User: How can a nanobody grip a site where charged side chains, which like to stay in water, sit among greasy ones? The protein in question is a cytoplasmic protein from Bacteroidota, possibly just one domain of it.

Target: MEDAPMPDEKVFMDILTMKMPFGKYRDTPLKKLPVSYLEWFARKGFPKGYIGILLQALYEIRINGISLPGDNKY

Starting nanobody: QVQLVETGGGLVQPGGSLKLSCAASGSIFSRSVVGWYRQAPGKQRELVATMIGASFILSEDSVKGRFTISRDNAKNTVYLQMNSLKPEDTAVYYCNAFRFSPGLQAYWGQGTQVTVSS

Folding the sequences together gives this model.
Amino acid sequence: MEDAPMPDEKVFMDILTMKMPFGKYRDTPLKKLPVSYLEWFARKGFPKGYIGILLQALYEIRINGISLPGDNKY
Amino acid sequence: QVQLVETGGGLVQPGGSLKLSCAASGSIFSRSVVGWYRQAPGKQRELVATMIGASFILSEDSVKGRFTISRDNAKNTVYLQMNSLKPEDTAVYYCNAFRFSPGLQAYWGQGTQVTVSS
């Protein structure tokens, strides 16, 4: 039996592992999306559904100066 | 209004240990992603360790095996145990917590200085 992750935990893990399902950056890992693309969504509105939740969360992570695992590659 | 306050920094010799604490003025850590960051002079702030939920912990390679993040939700406190300290670990260390509710709520501390020097 597996426990479901808490909502914040699942969102964070999905940001790390999922790819963009459509548009200009289809099949690009979400964590690799340009901030300018996320800013465009912030102005025009994020997509409806779970992908929109992930994109908004990723945008807010980026503008709050929070690093994702792997951002410090050396 | 929730505030994070780091303590436990100081001057330590190479090979030494320090334990940093991050105390919150309110109950925020139990449903938050928590992390420790550091910033050395002239460098960008970098993630040191993060803890997601009860069991998922990631550490940067440069500190893996030496630094351990933990939390005590009952005390509203997050810790960073730092062992085998090196001069390269010299930096200001910041704690952070964030969660989603419907937007991102993020909290940063003011930082504590760690200096590793002979």
């Amino acid at each position: 039996m597996e426990d479901a992750p808490m909502p914040d935990e699942k969102v964070f893990m999905d940001i790390l592992t999922m790819k963009m399902p459509f548009g200009k950056y289809r099949d690009t890992p979400l964590k690799k999306l340009p901030v300018s693309y996320l800013e465009w969504f912030a102005r025009k509105g994020f997509p409806k559904g779970y992908i929109g939740i992930l994109l908004q969360a990723l945008y807010e992570i980026r503008i709050n100066g929070i690093s994702l695992p792997g951002d410090n590659k050396y | 209004q929730v505030q994070l306050v780091e303590t436990g920094g100081g001057l330590v010799q190479p090979g030494g240990s320090l334990k940093l604490s991050c105390a919150a003025s309110g109950s925020i850590f139990s449903r938050s992603v928590v992390g420790w960051y550091r910033q050395a002079p002239g460098k960008q702030r970098e993630l040191v360790a993060t803890m997601i939920g009860a069991s998922f912990i990631l550490s940067e390679d440069s500190v893996k095996g030496r630094f351990t993040i933990s939390r005590d939700n009952a005390k509203n406190t997050v810790y960073l145990q730092m062992n085998s300290l090196k001069p390269e670990d010299t930096a200001v260390y910041y704690c952070n917590a964030f969660r989603f509710s419907p937007g991102l709520q993020a909290y940063w501390g003011q930082g504590t200085q760690v200096t590793v020097s002979s």

Expert: It has to cover the greasy parts without stranding a charge, and this nanobody starts with no reliable pose. All structures and outcomes here are predictions, so real binding may differ. Numbering is sequential along each chain, not an antibody scheme.

User: Are the binder mutations Ile52Pro and Ile57Thr, in CDR2, harmful or helpful?

Expert: Very helpful, the prediction says, and they become the running best. A definite pose appears, with Pro52 against target Glu9 and Phe12, while Thr57 makes no lasting contact. Proline may stiffen the loop, but this round can't separate the two mutations.

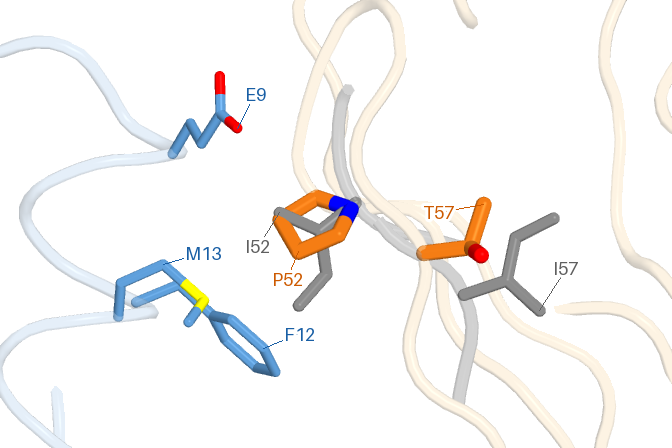
Ile52Pro and Ile57Thr near target Glu9, Phe12 and Met13, with old side chains gray, new ones orange and target residues blue. These views use one predicted model apiece and draw its polar contacts as dashes; a bond that most other predictions lack is treated as absent in the text.

User: Would Gly53Asp be worth keeping?

Expert: No, predicted binding declines. Glycine only brushes target Glu9, whereas aspartate presses a like charge against it, probably causing repulsion. The salt bridge from binder Asp61 to target Lys73 also disappears.

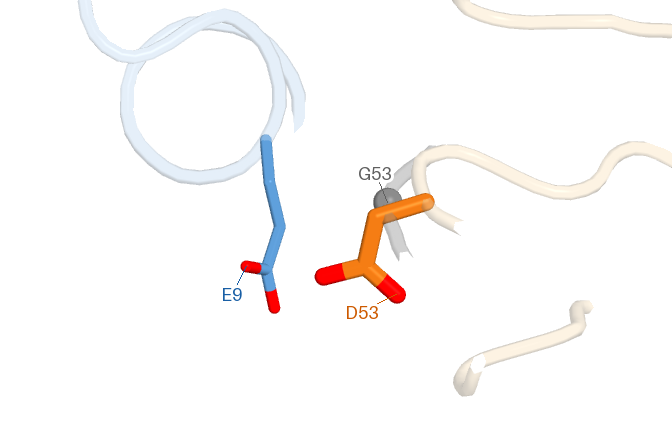
Gly53Asp beside target Glu9.

User: Tell me if Gly53Asn with Phe100Met compromises binding.

Expert: Yes, in the model it does. Asn53 gains a hydrogen bond to target Glu9. In CDR3, Met100 keeps phenylalanine's contacts with target Asp8, Val11 and Phe12 but misses Ala57 and Ile61. Either that shorter reach or the loss of glycine could be responsible.

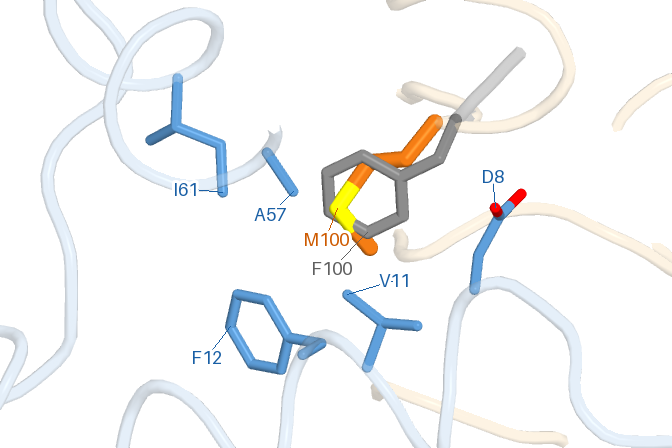
Phe100Met among target Asp8, Val11, Phe12, Ala57 and Ile61.

User: What happens if we go with Phe98Leu?

Expert: Predicted binding improves, so it joins the running best. Leucine keeps only target Ile66, giving up Phe12 and Ile61. However, binder Val33, Tyr37 and Pro52 gain contacts with target Asp8, Ile66 and Met13, respectively. The smaller side chain perhaps lets its neighbors settle closer.

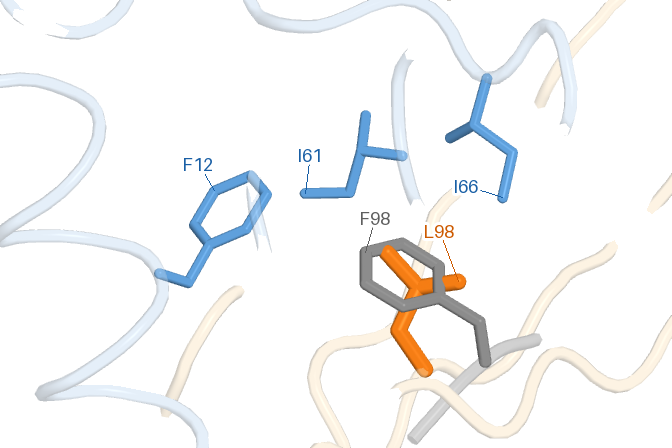
Phe98Leu near target Phe12, Ile61 and Ile66.

User: With Arg99Pro, would the complex be more or less stable?

Expert: Much less stable, as modelled, with no dependable pose. Arginine's salt bridge to target Asp8 is gone, and proline may also distort CDR3.

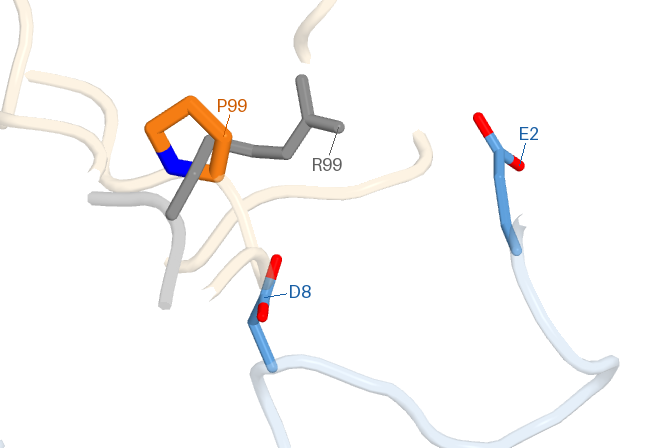
Arg99Pro laid onto the earlier pose, near target Glu2 and Asp8.

User: Is Phe56Met with Leu104Lys predicted to strengthen or weaken binding?

Expert: To weaken it greatly. Met56 rests on target Met13 as phenylalanine does. Leu104 lies against target Glu60 and Ile61, with a backbone hydrogen bond to Glu60, whereas lysine merely grazes Glu60. That makes position 104 the likelier cause.

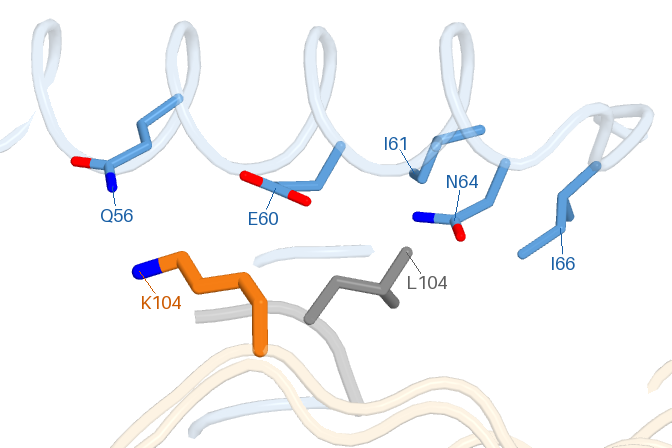
Leu104Lys near target Glu60, Ile61 and Asn64.

User: Are Arg31Val and Ser101Arg together harmful or helpful?

Expert: Neither, going by the prediction, so they aren't kept. Both positions only skim target Asp8, before and after, and the new arginine forms no salt bridge.

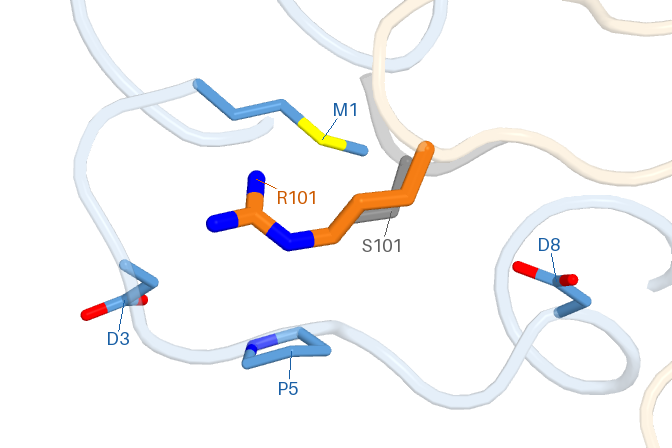
Ser101Arg near target Asp3, Pro5 and Asp8.

User: Would Val33Asp plus Gly103Val be worth adopting?

Expert: No, predicted binding falls sharply and the pose becomes uncertain. Val33 in CDR1 sits against target Asp8 and Phe12, an awkward place for a negative charge. Gly103 hardly reaches target Glu60, but valine there could strain the loop.

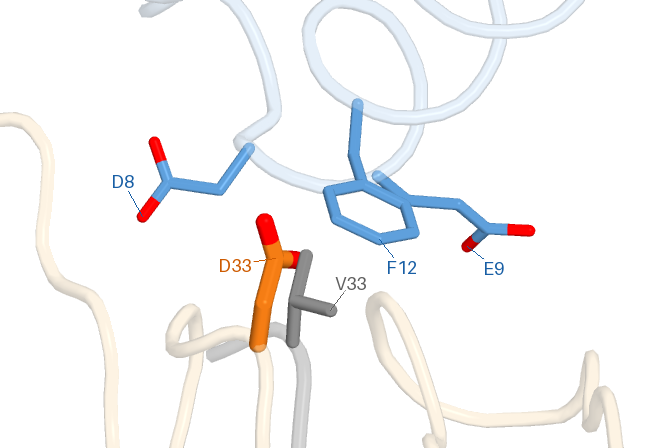
Val33Asp near target Asp8, Glu9 and Phe12.

User: Does Phe56Arg compromise binding?

Expert: It doesn't; it is expected to strengthen it, and enters the running best. Arginine retains the contact with target Met13 and adds a salt bridge to Glu9, so its long chain and charged tip both seem useful. Binder Leu58 now reaches that methionine too.

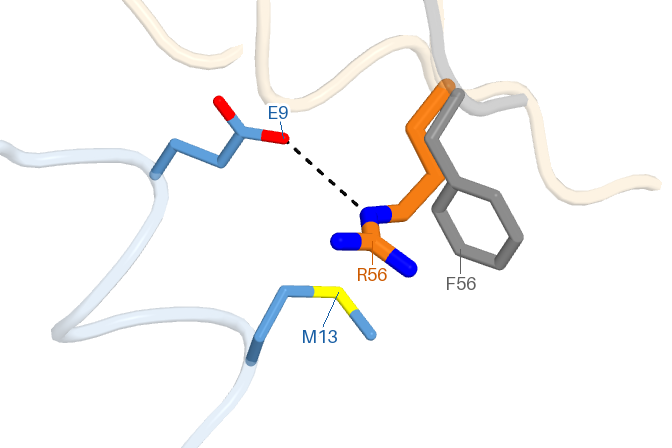
Phe56Arg beside target Glu9 and Met13.

User: What happens with Leu98Phe and Leu104Phe?

Expert: Predicted binding is roughly unchanged, so both leucines stay. Phe98 regains target Phe12 and Ile61, but the contacts that binder Val33, Tyr37 and Pro52 gained with Leu98 vanish. Phe104 covers target Glu60, Ile61 and Asn64 as leucine does, without the backbone hydrogen bond.

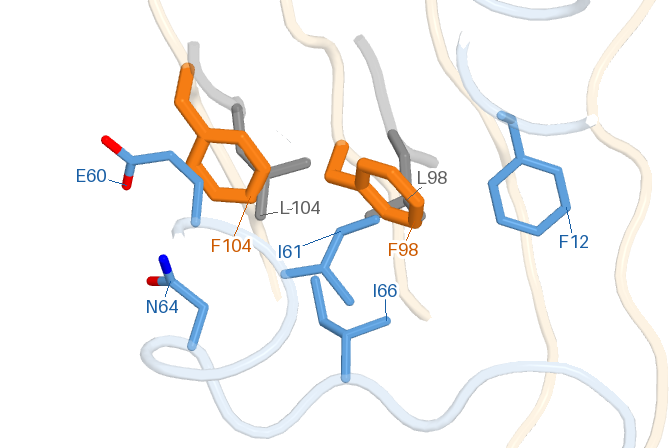
Leu98Phe and Leu104Phe near target Phe12, Glu60, Ile61, Asn64 and Ile66.

User: Would Thr50Arg with Gly103Lys make the complex more or less stable?

Expert: Less stable, by the model. Arg50 meets target Phe12 as threonine does, Lys103 only grazes target Glu60, and binder Tyr37 loses target Ile66. Neither new charge finds a salt bridge, which may explain the cost.

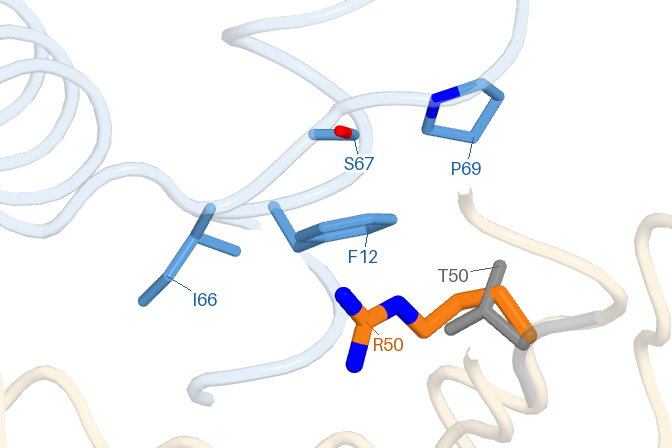
Thr50Arg near target Phe12, Ile66, Ser67 and Pro69.

User: Is Arg99Leu predicted to strengthen or weaken binding?

Expert: To weaken it. The salt bridge to target Asp8 shrinks to a glancing contact. Since proline fares badly too, the charge probably matters here.

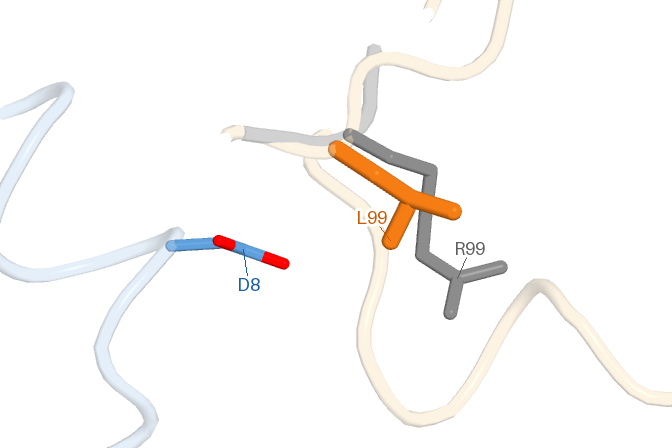
Arg99Leu beside target Asp8.

User: Is Leu58Ile harmful or helpful?

Expert: Neither, the model suggests, and leucine stays. Both isomers lie on target Met13 and Pro69, so this greasy patch seems to accept either shape.

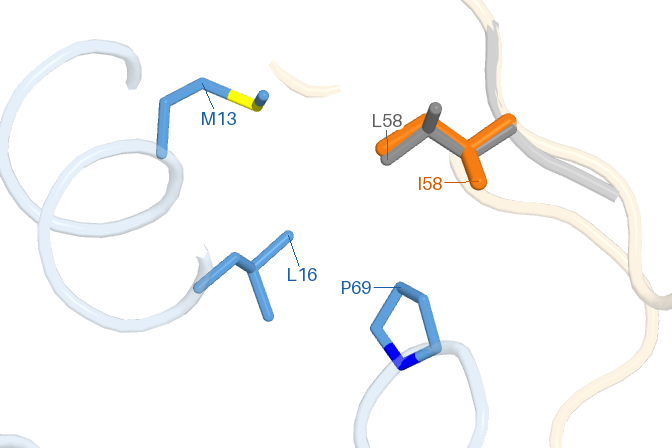
Leu58Ile near target Met13, Leu16 and Pro69.

User: Would Pro52Lys be worth keeping?

Expert: No, predicted binding drops steeply, leaving no trustworthy pose. Proline nestles against target Glu9, Phe12 and Met13. A long, charged lysine presumably fits that spot poorly, despite the nearby acid.

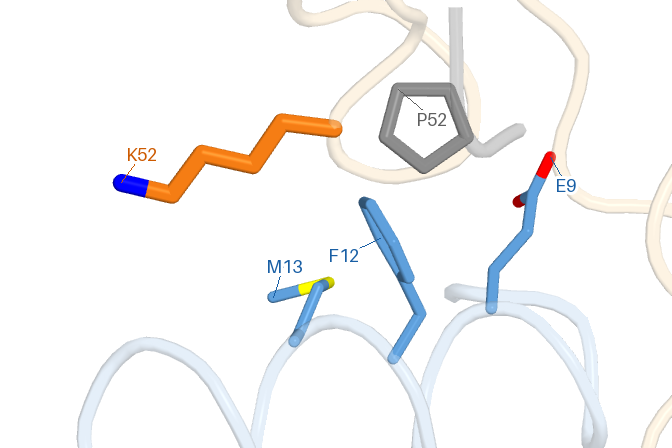
Pro52Lys near target Glu9, Phe12 and Met13.

User: Tell me if Arg56Trp with Leu104Val compromises binding.

Expert: Yes, according to the prediction. Tryptophan keeps target Met13 but forfeits the Glu9 salt bridge, and valine keeps target Glu60 and Ile61 but falls short of Asn64. Binder Pro52 also loses target Glu9, and binder Leu58 loses target Met13. Either mutation could contribute.

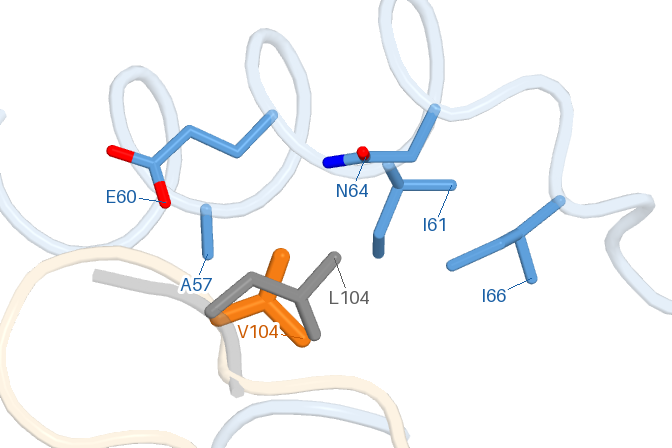
Leu104Val near target Glu60, Ile61 and Asn64.

User: What happens if we go with Gly53Ile and Phe100His?

Expert: Modelled binding gets far weaker, and no clear pose survives. Isoleucine adds bulk beside target Glu9, while histidine puts a polar ring where phenylalanine touches target Val11, Phe12, Ala57 and Ile61. Both are plausible causes.

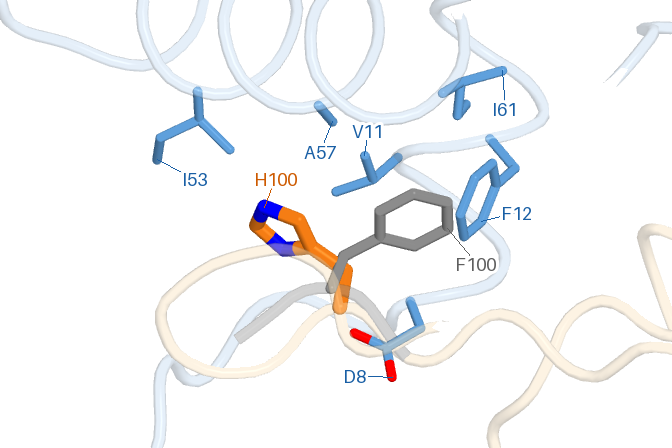
Phe100His among target Asp8, Val11, Phe12, Ala57 and Ile61.

User: With Arg31Met and Ser32Gly, would the complex be more or less stable?

Expert: More stable, as computed, and the running best takes both. Position 31 loses its faint contacts with target Pro5 and Asp8, while position 32 goes from no lasting contact to brushing Asp8. Such small changes don't explain the gain.

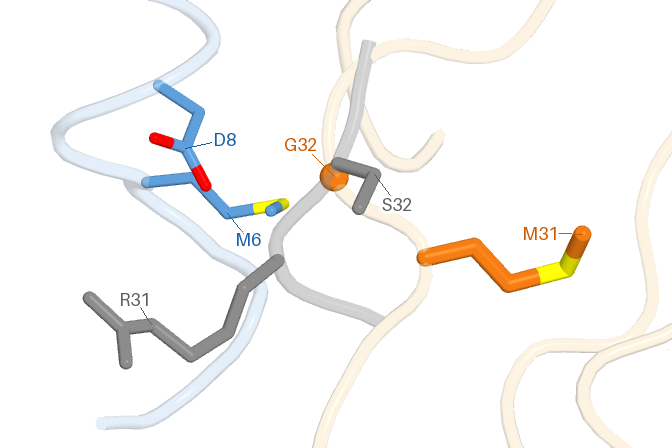
Arg31Met and Ser32Gly near target Met6 and Asp8, with the old binder laid onto the new pose.

User: Is Leu104Arg predicted to strengthen or weaken binding?

Expert: To weaken it greatly. Arginine lies along target Gln56, Ala57 and Glu60 without a salt bridge, losing leucine's Ile61 contact and backbone hydrogen bond. Binder Leu98, Ser101 and Ala106 gain contacts, but these evidently don't compensate. As with lysine, leaving target Ile61 looks costly.

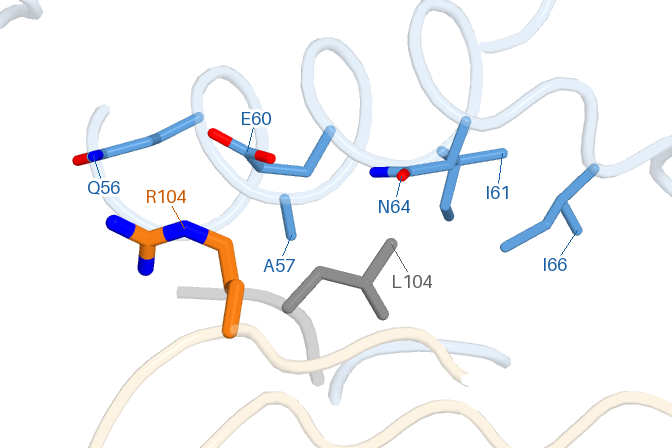
Leu104Arg near target Gln56, Ala57, Glu60 and Ile61.

User: Which design is best overall?

Expert: The one carrying Arg31Met, Ser32Gly, Ile52Pro, Phe56Arg, Ile57Thr and Phe98Leu. It is predicted to bind far better than the start, with a confidently modelled interface.

Final nanobody: QVQLVETGGGLVQPGGSLKLSCAASGSIFSMGVVGWYRQAPGKQRELVATMPGASRTLSEDSVKGRFTISRDNAKNTVYLQMNSLKPEDTAVYYCNALRFSPGLQAYWGQGTQVTVSS

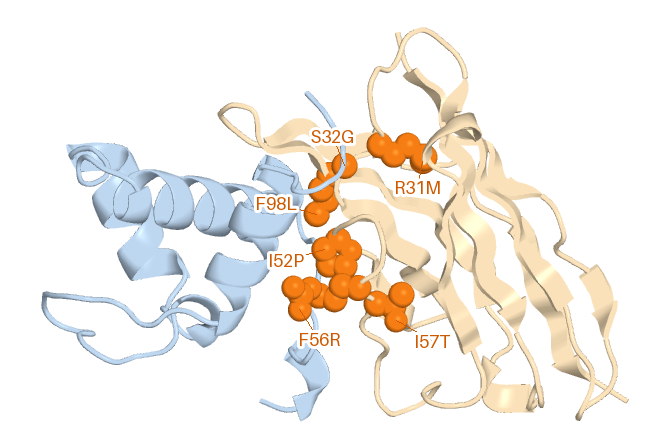
The final complex, with the target pale blue, the binder pale orange and side chains that differ from the start as orange spheres.

User: So what does this target want from a binder?

Expert: The predictions favor mostly nonpolar cover for target Phe12, Met13, Ile61 and Ile66. On the binder, that means compact Val33, Thr50 and Pro52, leucine or isoleucine at 58, leucine at 98, an aromatic Phe100 and a hydrophobic side chain such as leucine at 104. The framework contributes too, with binder Tyr37, Leu47 and Asp61 meeting target Ser67, Pro69 and Lys73, respectively.

They favor positive charge where it can pair, with binder Arg56 reaching target Glu9. Binder Arg99 also seems worth keeping, though its bridge to target Asp8 isn't among the final model's steady contacts.

They disfavor lysine at binder position 52, an acid at 53, proline at 99 and a positive charge at 104. Glycine looks safest at 53, and a nearby target acid is not enough reason to trade close hydrophobic packing for a charge.